How does an antibody grip a surface where oily side chains, backbone groups and charges lie close together? That is the problem posed by this site on XisI, a protein from Cyanophyceae. Covering the hydrophobic parts displaces water, so any polar group covered along with them needs a new partner. Our binder is an antibody Fv, and every structure and binding effect here is a computed prediction that may be mistaken.

The target sequence is: MDRLEQYRTEICTVFNQYLKDLPSKEQNETIAICDEKTDNYLLMNVGWNGYQRQHGIFFHLRIIEEKIHIEWNGTEEIVENLIEQGIPESAFIPAFRHPDFRAELAIV

The starting design is: VH: QVQLVQSGAEVKKPGASVKVSCKASGYTLSVSFIQWVRQAPGQGLEWMGEILEMFDLTEYTENFKDRVTMTRDTSTSTVYMELSSLRSEDTAVYYCARERFGQQGFYFLEVWGQGTLVTVSS VL: DIQMTQSPSSLSASVGDRVTITCGASENVDDYLNWYQQKPGKAPKLLIYGALNLEDGVPSRFSGSGSGTDFTLTISSLQPEDFATYYCQNAEGHIWTFGQGTKVEIK

Predicted complex (target, then binder):
């Protein structure tokens, strides 16, 4: 089994399903960016709320050394859905937390 | 949608321990931090610590680290806060709250439990 | 730990008044500052996150300003439902701290 290819495929599949399930918004767009060359997987908003600019990455995964680093988790649905699709919880690293406060994860 | 339901009020004697539960509904235990905050009668909010549900990682303030233990039960989507060696000044309402990630690096406590009154009296 | 100091600790005001509450941090917290409202017997409710951003459902009379170490919550025209205690909260780093609270009472 190619674990890396499984992760890439599942991430982009879950991203595409997430986008399909989003409510239609006239002034806002949610964009999925799947870059297998760098193994960066992003969800971002682009748009407007009235005259206020809406622009930002709200979800970011990286694959590093066959682990899925959660760089930013602005929606809990994505990680939960990846686990439901068969990716083990042990594959994930809470990268949004400083490494000094993640030492216990190195054991598991 | 997402709710946190805490266990009921408790009356304890000094020196005892209390274990407060916080059950999530509307999502499974995942990458959410659950924060514990207490409030003594007539006083402000005091952050006690946090547990990252999926990774079983905990962080406690210096004031509580020798007396508090936070644990989880993923099968029931429940986290627990246990405070030992209770004193009268531990009389408070204990809240659990779920951390949410905003855009651009912002964290906040969006969903709060209803609170659990713990009374410590002789 | 970063100490958060609110001012004033209490105030009395009338409906329609402009109310300003300040929050000072002992260290730079950039924009990682949240504001909560709490009514007696209730859990706190998020009003503003990241110093400036209104949570969904929060009336536009609430606004936040500041960055670094000095922050302000403003209620432009106080309403009867705004009589409550308000807390700032540092969300920079891995240890969170609350201000001591500001109680807004009916004059």
């Amino acid at each position: 089994m190619d674990r890396l290819e499984q992760y890439r495929t599942e991430i982009c599949t879950v991203f595409n399903q997430y986008l399909k399930d989003l409510p239609s918004k006239e002034q806002n767009e949610t964009i999925a960016i799947c870059d297998e060359k760098t193994d960066n997987y992003l969800l971002m908003n682009v748009g407007w709320n009235g005259y206020q600019r809406q622009h930002g990455i709200f979800f970011h995964l990286r694959i590093i050394e066959e682990k899925i680093h959660i760089e930013w988790n602005g929606t809990e649905e994505i990680v939960e859905n990846l686990i439901e699709q068969g990716i083990p919880e042990s594959a994930f690293i809470p990268a949004f937390r400083h490494p000094d406060f993640r030492a216990e994860l190195a054991i598991v | 949608q997402v709710q946190l339901v805490q266990s009921g009020a408790e009356v304890k004697k000094p020196g005892a321990s209390v274990k407060v539960s916080c059950k999530a509904s509307g999502y499974t235990l995942s990458v959410s931090f659950i924060q514990w905050v207490r409030q003594a009668p007539g006083q402000g909010l005091e952050w006690m610590g946090e547990i990252l549900e999926m990774f079983d990682l905990t962080e406690y303030t210096e004031n509580f680290k020798d007396r508090v233990t936070m644990t989880r039960d993923t099968s029931t989507s429940t986290v627990y806060m246990e405070l030992s060696s209770l004193r009268s000044e531990d009389t408070a309402v204990y809240y659990c709250a779920r951390e949410r990630f905003g855009q651009q690096g912002f964290y906040f406590l969006e969903v709060w439990g209803q609170g659990t009154l713990v009374t410590v009296s002789s | 730990d970063i100490q958060m100091t609110q001012s004033p600790s209490s105030l009395s005001a009338s409906v329609g008044d402009r109310v300003t509450i300040t929050c000072g941090a002992s260290e730079n917290v950039d924009d990682y500052l949240n504001w909560y409202q709490q009514k007696p017997g209730k859990a706190p409710k998020l009003l503003i996150y990241g110093a400036l951003n209104l949570e969904d459902g929060v009336p536009s009379r609430f606004s936040g300003s500041g960055s670094g170490t000095d922050f302000t919550l403003t209620i432009s025209s106080l309403q009867p439902e705004d009589f409550a205690t308000y807390y700032c909260q540092n969300a920079e780093g891995h240890i969170w701290t609350f201000g001591q609270g500001t109680k807004v009472e009916i004059k």

Numbering is sequential along each chain, and antibody residues are marked heavy or light. Each round builds on the working design, the best so far.

We begin with heavy leucine 57 to aspartate and heavy phenylalanine 101 to tyrosine, and the pair is inferior by the score. Heavy Leu57 lies against target Glu104, and heavy Phe101 against target Trp72, Asn73 and Phe96. The variant cannot be placed reliably. An aspartate might repel that glutamate, but either substitution could be responsible.

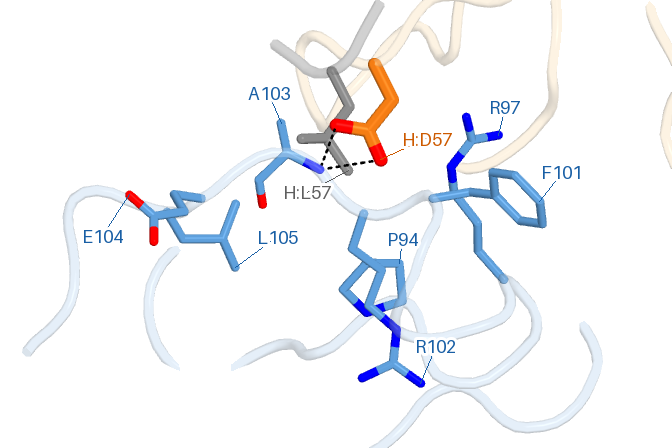
Heavy leucine 57 to aspartate near target Arg102 and Glu104, with the old side chain gray, the new one orange and target residues blue. Dashes in these pictures mark polar contacts in a single prediction; only those that persist from model to model count as bonds in the text.

Next comes heavy glycine 102 to isoleucine, which is also inferior. The glycine backbone hydrogen-bonds to target Trp72. The variant's position is uncertain, but a branched side chain plausibly restricts a loop shape that glycine allows.

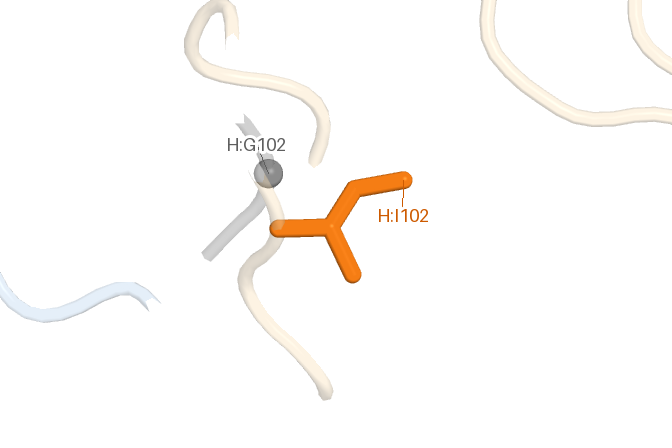
Heavy glycine 102 to isoleucine, with no target residue near enough to draw.

Changing heavy phenylalanine 55 to tyrosine gives an inferior design. The phenylalanine nestles among target Ile70, Phe92, Ile93, Pro94 and Leu105. No dependable model of the variant emerges, though we can suspect that this hydrophobic pocket offers the added hydroxyl no well-placed partner.

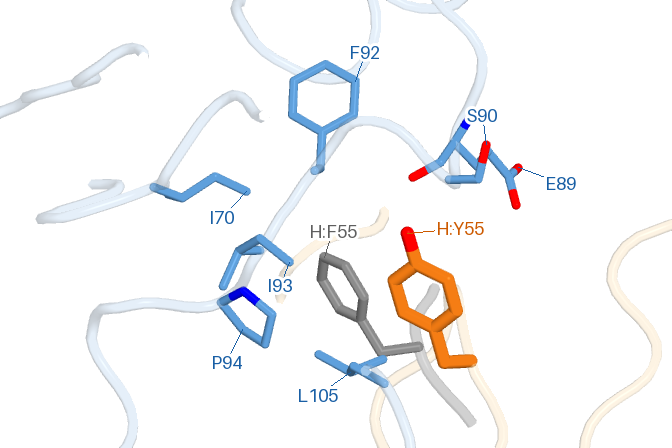
Heavy phenylalanine 55 to tyrosine, overlaid on the earlier pose among target Ile70, Phe92, Pro94 and Leu105.

Round four pairs heavy glycine 105 to serine with heavy phenylalanine 106 to isoleucine, and by the score it is inferior. Both original residues only graze target Trp72, and the new arrangement is unresolved, so the contacts leave this unexplained.

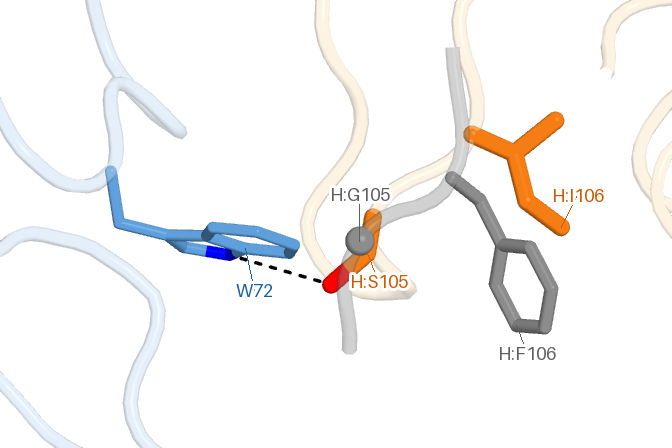
Heavy glycine 105 to serine and heavy phenylalanine 106 to isoleucine, beside target Trp72.

With heavy serine 32 to threonine, the result is about level. Neither residue keeps a lasting contact with the target, and packing gained elsewhere brings no clear advantage. The starting sequence remains our working design.

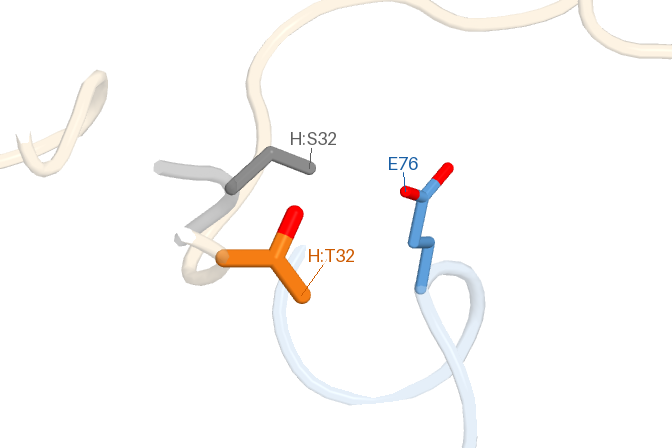
Heavy serine 32 to threonine, shown with target Glu76.

Now heavy phenylalanine 55 to tyrosine returns alongside heavy phenylalanine 101 to leucine, and the combination is far inferior. There is no trustworthy structure for it. Since the tyrosine alone costs less, losing the ring that rests on target Trp72 and Phe96 probably adds to the damage.

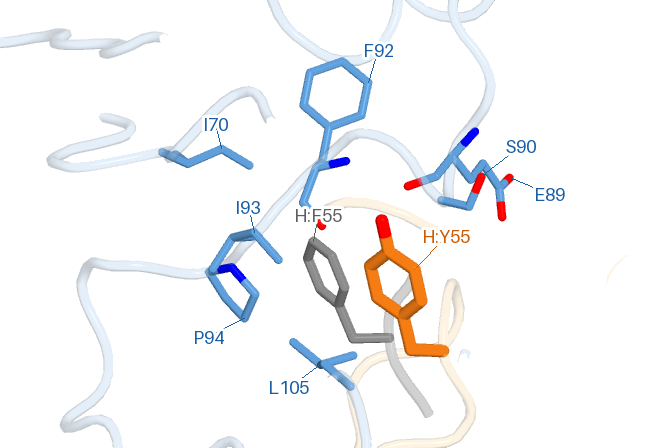
Heavy phenylalanine 55 to tyrosine, superimposed on the earlier pose with target Ile70, Phe92 and Ile93.

Heavy leucine 57 to valine, on its own, is far inferior by the score. Leucine reaches target Glu104, while valine's contacts cannot be assigned. Valine is shorter and branches closer to the backbone, so reach and shape may matter here beyond simple hydrophobicity.

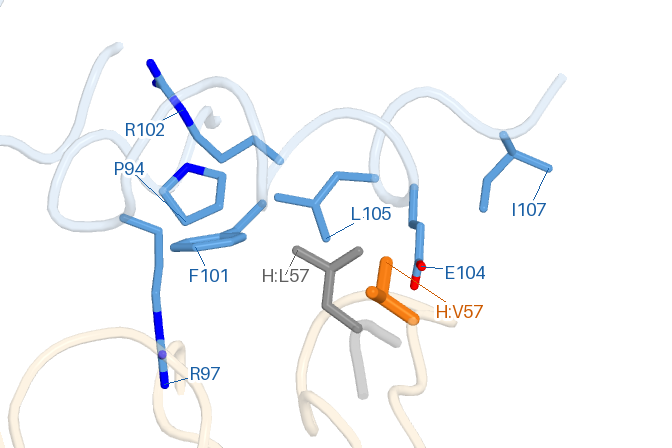
Heavy leucine 57 to valine, near target Arg102, Glu104 and Leu105.

Round eight takes heavy phenylalanine 55 to tryptophan and heavy phenylalanine 101 to histidine, and it is superior by the score. Heavy Trp55 keeps the pocket contacts, adds target Phe96 and hydrogen-bonds to the backbone of target Phe92. Heavy His101 keeps its predecessor's neighbors and bonds to the backbone of target Asn73. Elsewhere, heavy Arg100 gains a salt bridge to target Glu76. Rings that both pack and satisfy backbone groups seem to suit this surface, although we cannot divide the credit. Both substitutions enter the working design.

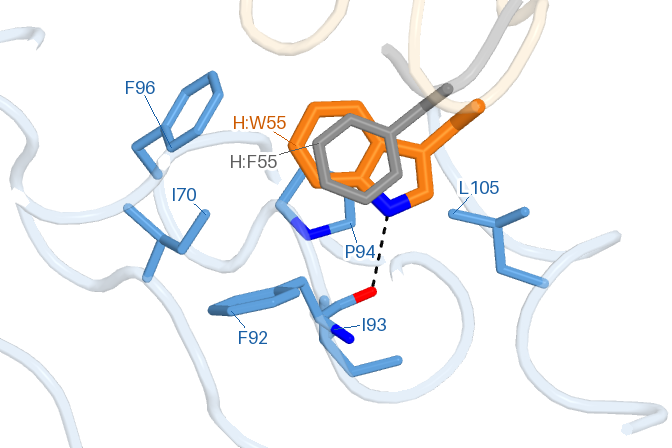
Heavy phenylalanine 55 to tryptophan, among target Ile70, Phe92, Pro94 and Phe96.

From there, heavy methionine 54 to glutamine with heavy glycine 105 to alanine proves inferior. The glutamine hydrogen-bonds to target Glu89 but gives up methionine's contacts with target Ile83 and Phe92, while the alanine settles against target Trp72. Neighboring heavy Trp55 loses its backbone bond and part of its pocket packing, which may outweigh the gains.

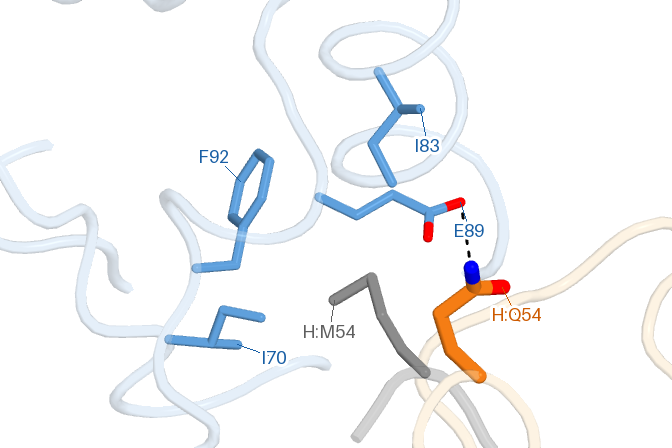
Heavy methionine 54 to glutamine, beside target Ile83, Glu89 and Phe92.

We then try heavy serine 30 to arginine and heavy tyrosine 107 to leucine, and obtain a superior design. Where serine merely brushes target Ile83, arginine lies along it and forms salt bridges with target Glu80 and Glu89. Heavy Leu107 still meets target Trp72, but lacks tyrosine's hydrogen bond to the backbone of target Phe96. Charge pairing is an appealing explanation, though neither substitution is tested alone. We carry both forward.

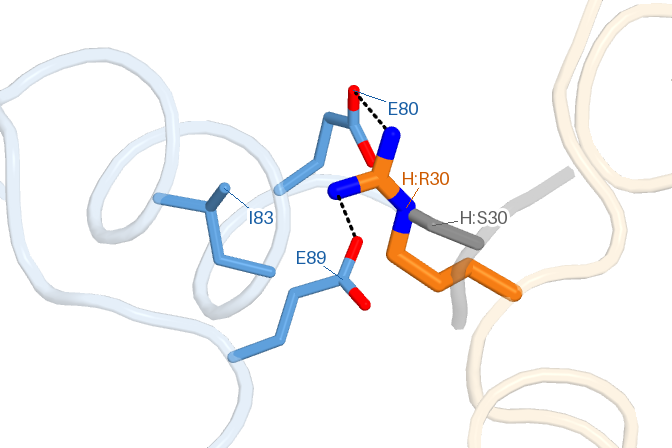
Heavy serine 30 to arginine, with target Glu80, Ile83 and Glu89.

Heavy methionine 54 to leucine is superior by the score and joins the working design. Leucine stays against target Glu89 and lets go of target Phe92, while heavy Trp55 picks up target Ile93 and other contacts shift. Unlike glutamine, a compact nonpolar neighbor may help the tryptophan sit well, but the contacts give no clear account.

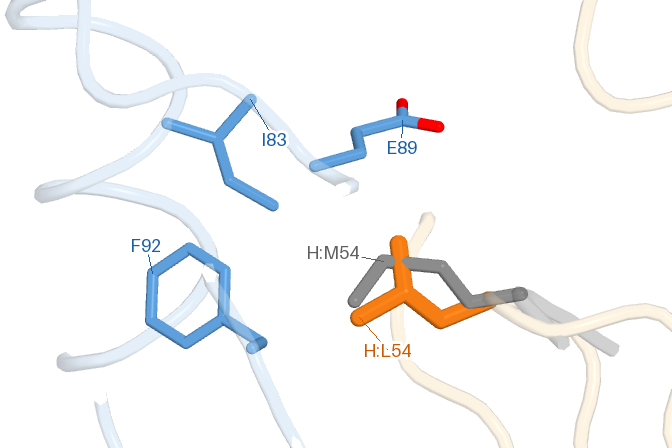
Heavy methionine 54 to leucine, near target Ile83, Glu89 and Phe92.

Round twelve combines heavy glycine 102 to alanine with light histidine 94 to leucine, and the outcome is far inferior. The alanine preserves the backbone bond to target Trp72. Light His94 touches target Arg97 and Phe101, whereas leucine retains only the latter, and some heavy-chain packing on both residues disappears. Looser contact there, strain from replacing glycine, or both could explain the fall.

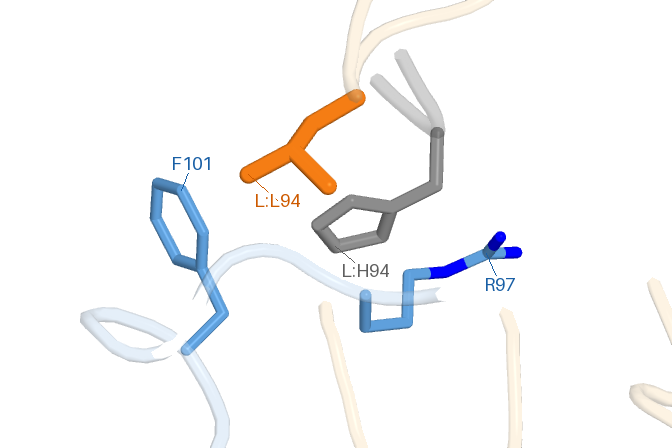
Light histidine 94 to leucine, beside target Arg97 and Phe101.

Taking heavy arginine 30 to tyrosine and heavy glycine 102 to proline likewise yields a far inferior variant. Tyrosine still leans on target Glu80 and Ile83, but without a positive charge it forfeits the salt bridges. Proline, which has no backbone amide hydrogen, loses the bond to target Trp72 and only skims the surface. Either loss could be costly.

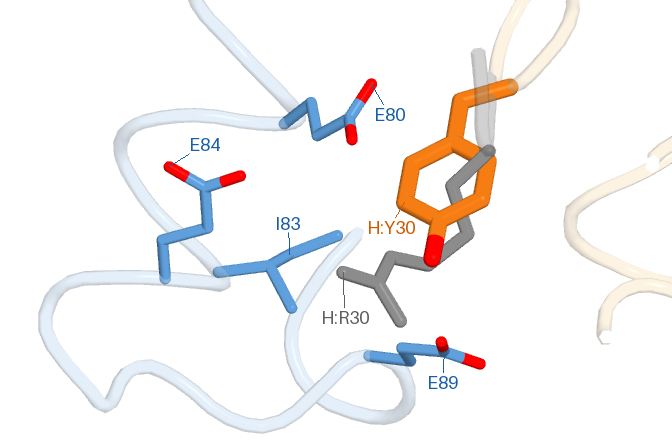
Heavy arginine 30 to tyrosine, with target Glu80, Ile83 and Glu89.

Heavy phenylalanine 33 to valine together with heavy glycine 105 to proline comes out superior, and both are kept. Valine holds on to target Phe96 while releasing target Asn73. Proline, like the glycine before it, hardly reaches target Trp72. However, adjacent heavy Gln104 now rests on that tryptophan and makes a backbone-to-backbone hydrogen bond with target Ile57. Proline may steady the loop, or the smaller valine may give it room.

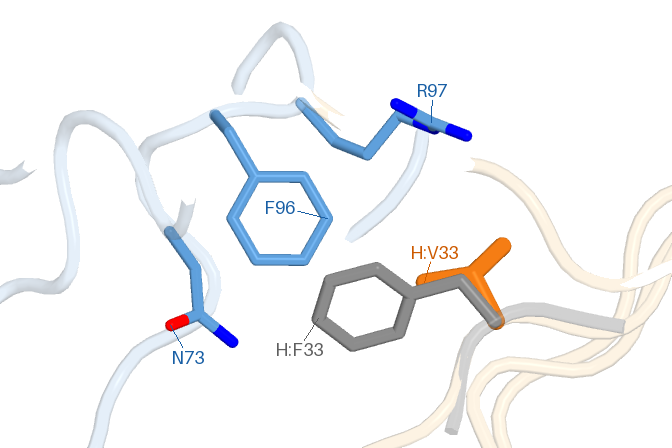
Heavy phenylalanine 33 to valine, near target Asn73, Phe96 and Arg97.

With heavy leucine 29 to isoleucine and heavy glutamate 50 to histidine, the design is inferior by the score. Isoleucine loses leucine's contact with target Glu76, and histidine reduces a salt bridge with target Arg97 to a glancing touch. New packing elsewhere apparently fails to compensate, and we keep neither substitution.

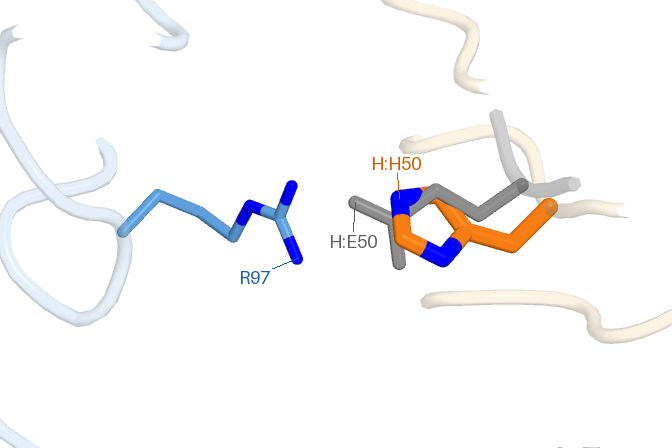
Heavy glutamate 50 to histidine, beside target Arg97.

The best design overall is therefore the one from round fourteen, far superior to the start by the score and with a confidently predicted interface. It carries heavy Arg30, Val33, Leu54, Trp55, His101, Pro105 and Leu107, with the light chain unchanged.

Its sequence is: VH: QVQLVQSGAEVKKPGASVKVSCKASGYTLRVSVIQWVRQAPGQGLEWMGEILELWDLTEYTENFKDRVTMTRDTSTSTVYMELSSLRSEDTAVYYCARERHGQQPFLFLEVWGQGTLVTVSS VL: DIQMTQSPSSLSASVGDRVTITCGASENVDDYLNWYQQKPGKAPKLLIYGALNLEDGVPSRFSGSGSGTDFTLTISSLQPEDFATYYCQNAEGHIWTFGQGTKVEIK

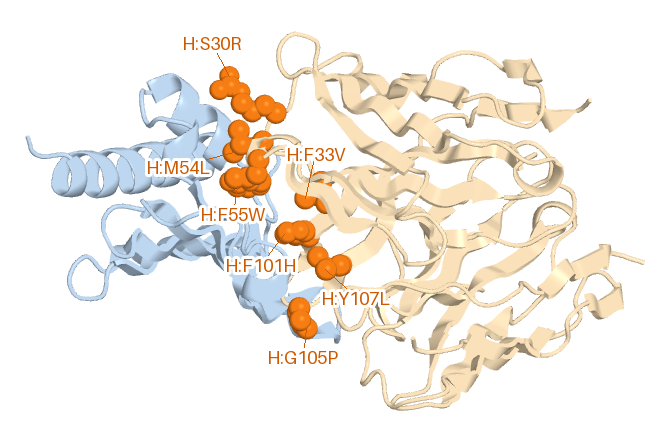
The whole final complex, with the target pale blue, the binder pale orange and side chains that differ from the start as orange spheres.

So what does this target want? At the center, the predictions favor rings that pack and also bond to its backbone: heavy Trp55 in the pocket around target Phe92, and heavy His101 by target Trp72 and Asn73. Around them they favor complementary charges, with heavy Arg30 facing target Glu80 and Glu89, heavy Arg98 and Arg100 facing target Glu76, and heavy Glu50 and Glu99 facing target Arg97. They prefer leucine at heavy 54 and 57, and glycine at heavy 102. Heavy Val33, Pro105 and Leu107 also belong to the favored design, although, like the two rings and heavy Arg30, each arrives as half of a pair.

The predictions argue most directly against tyrosine at heavy 55, valine at heavy 57 and isoleucine at heavy 102, where no replacement tried fares well. With less certainty, they discourage removing the salt bridges, the ring at heavy 101 or light His94, and putting a polar side chain at heavy 54.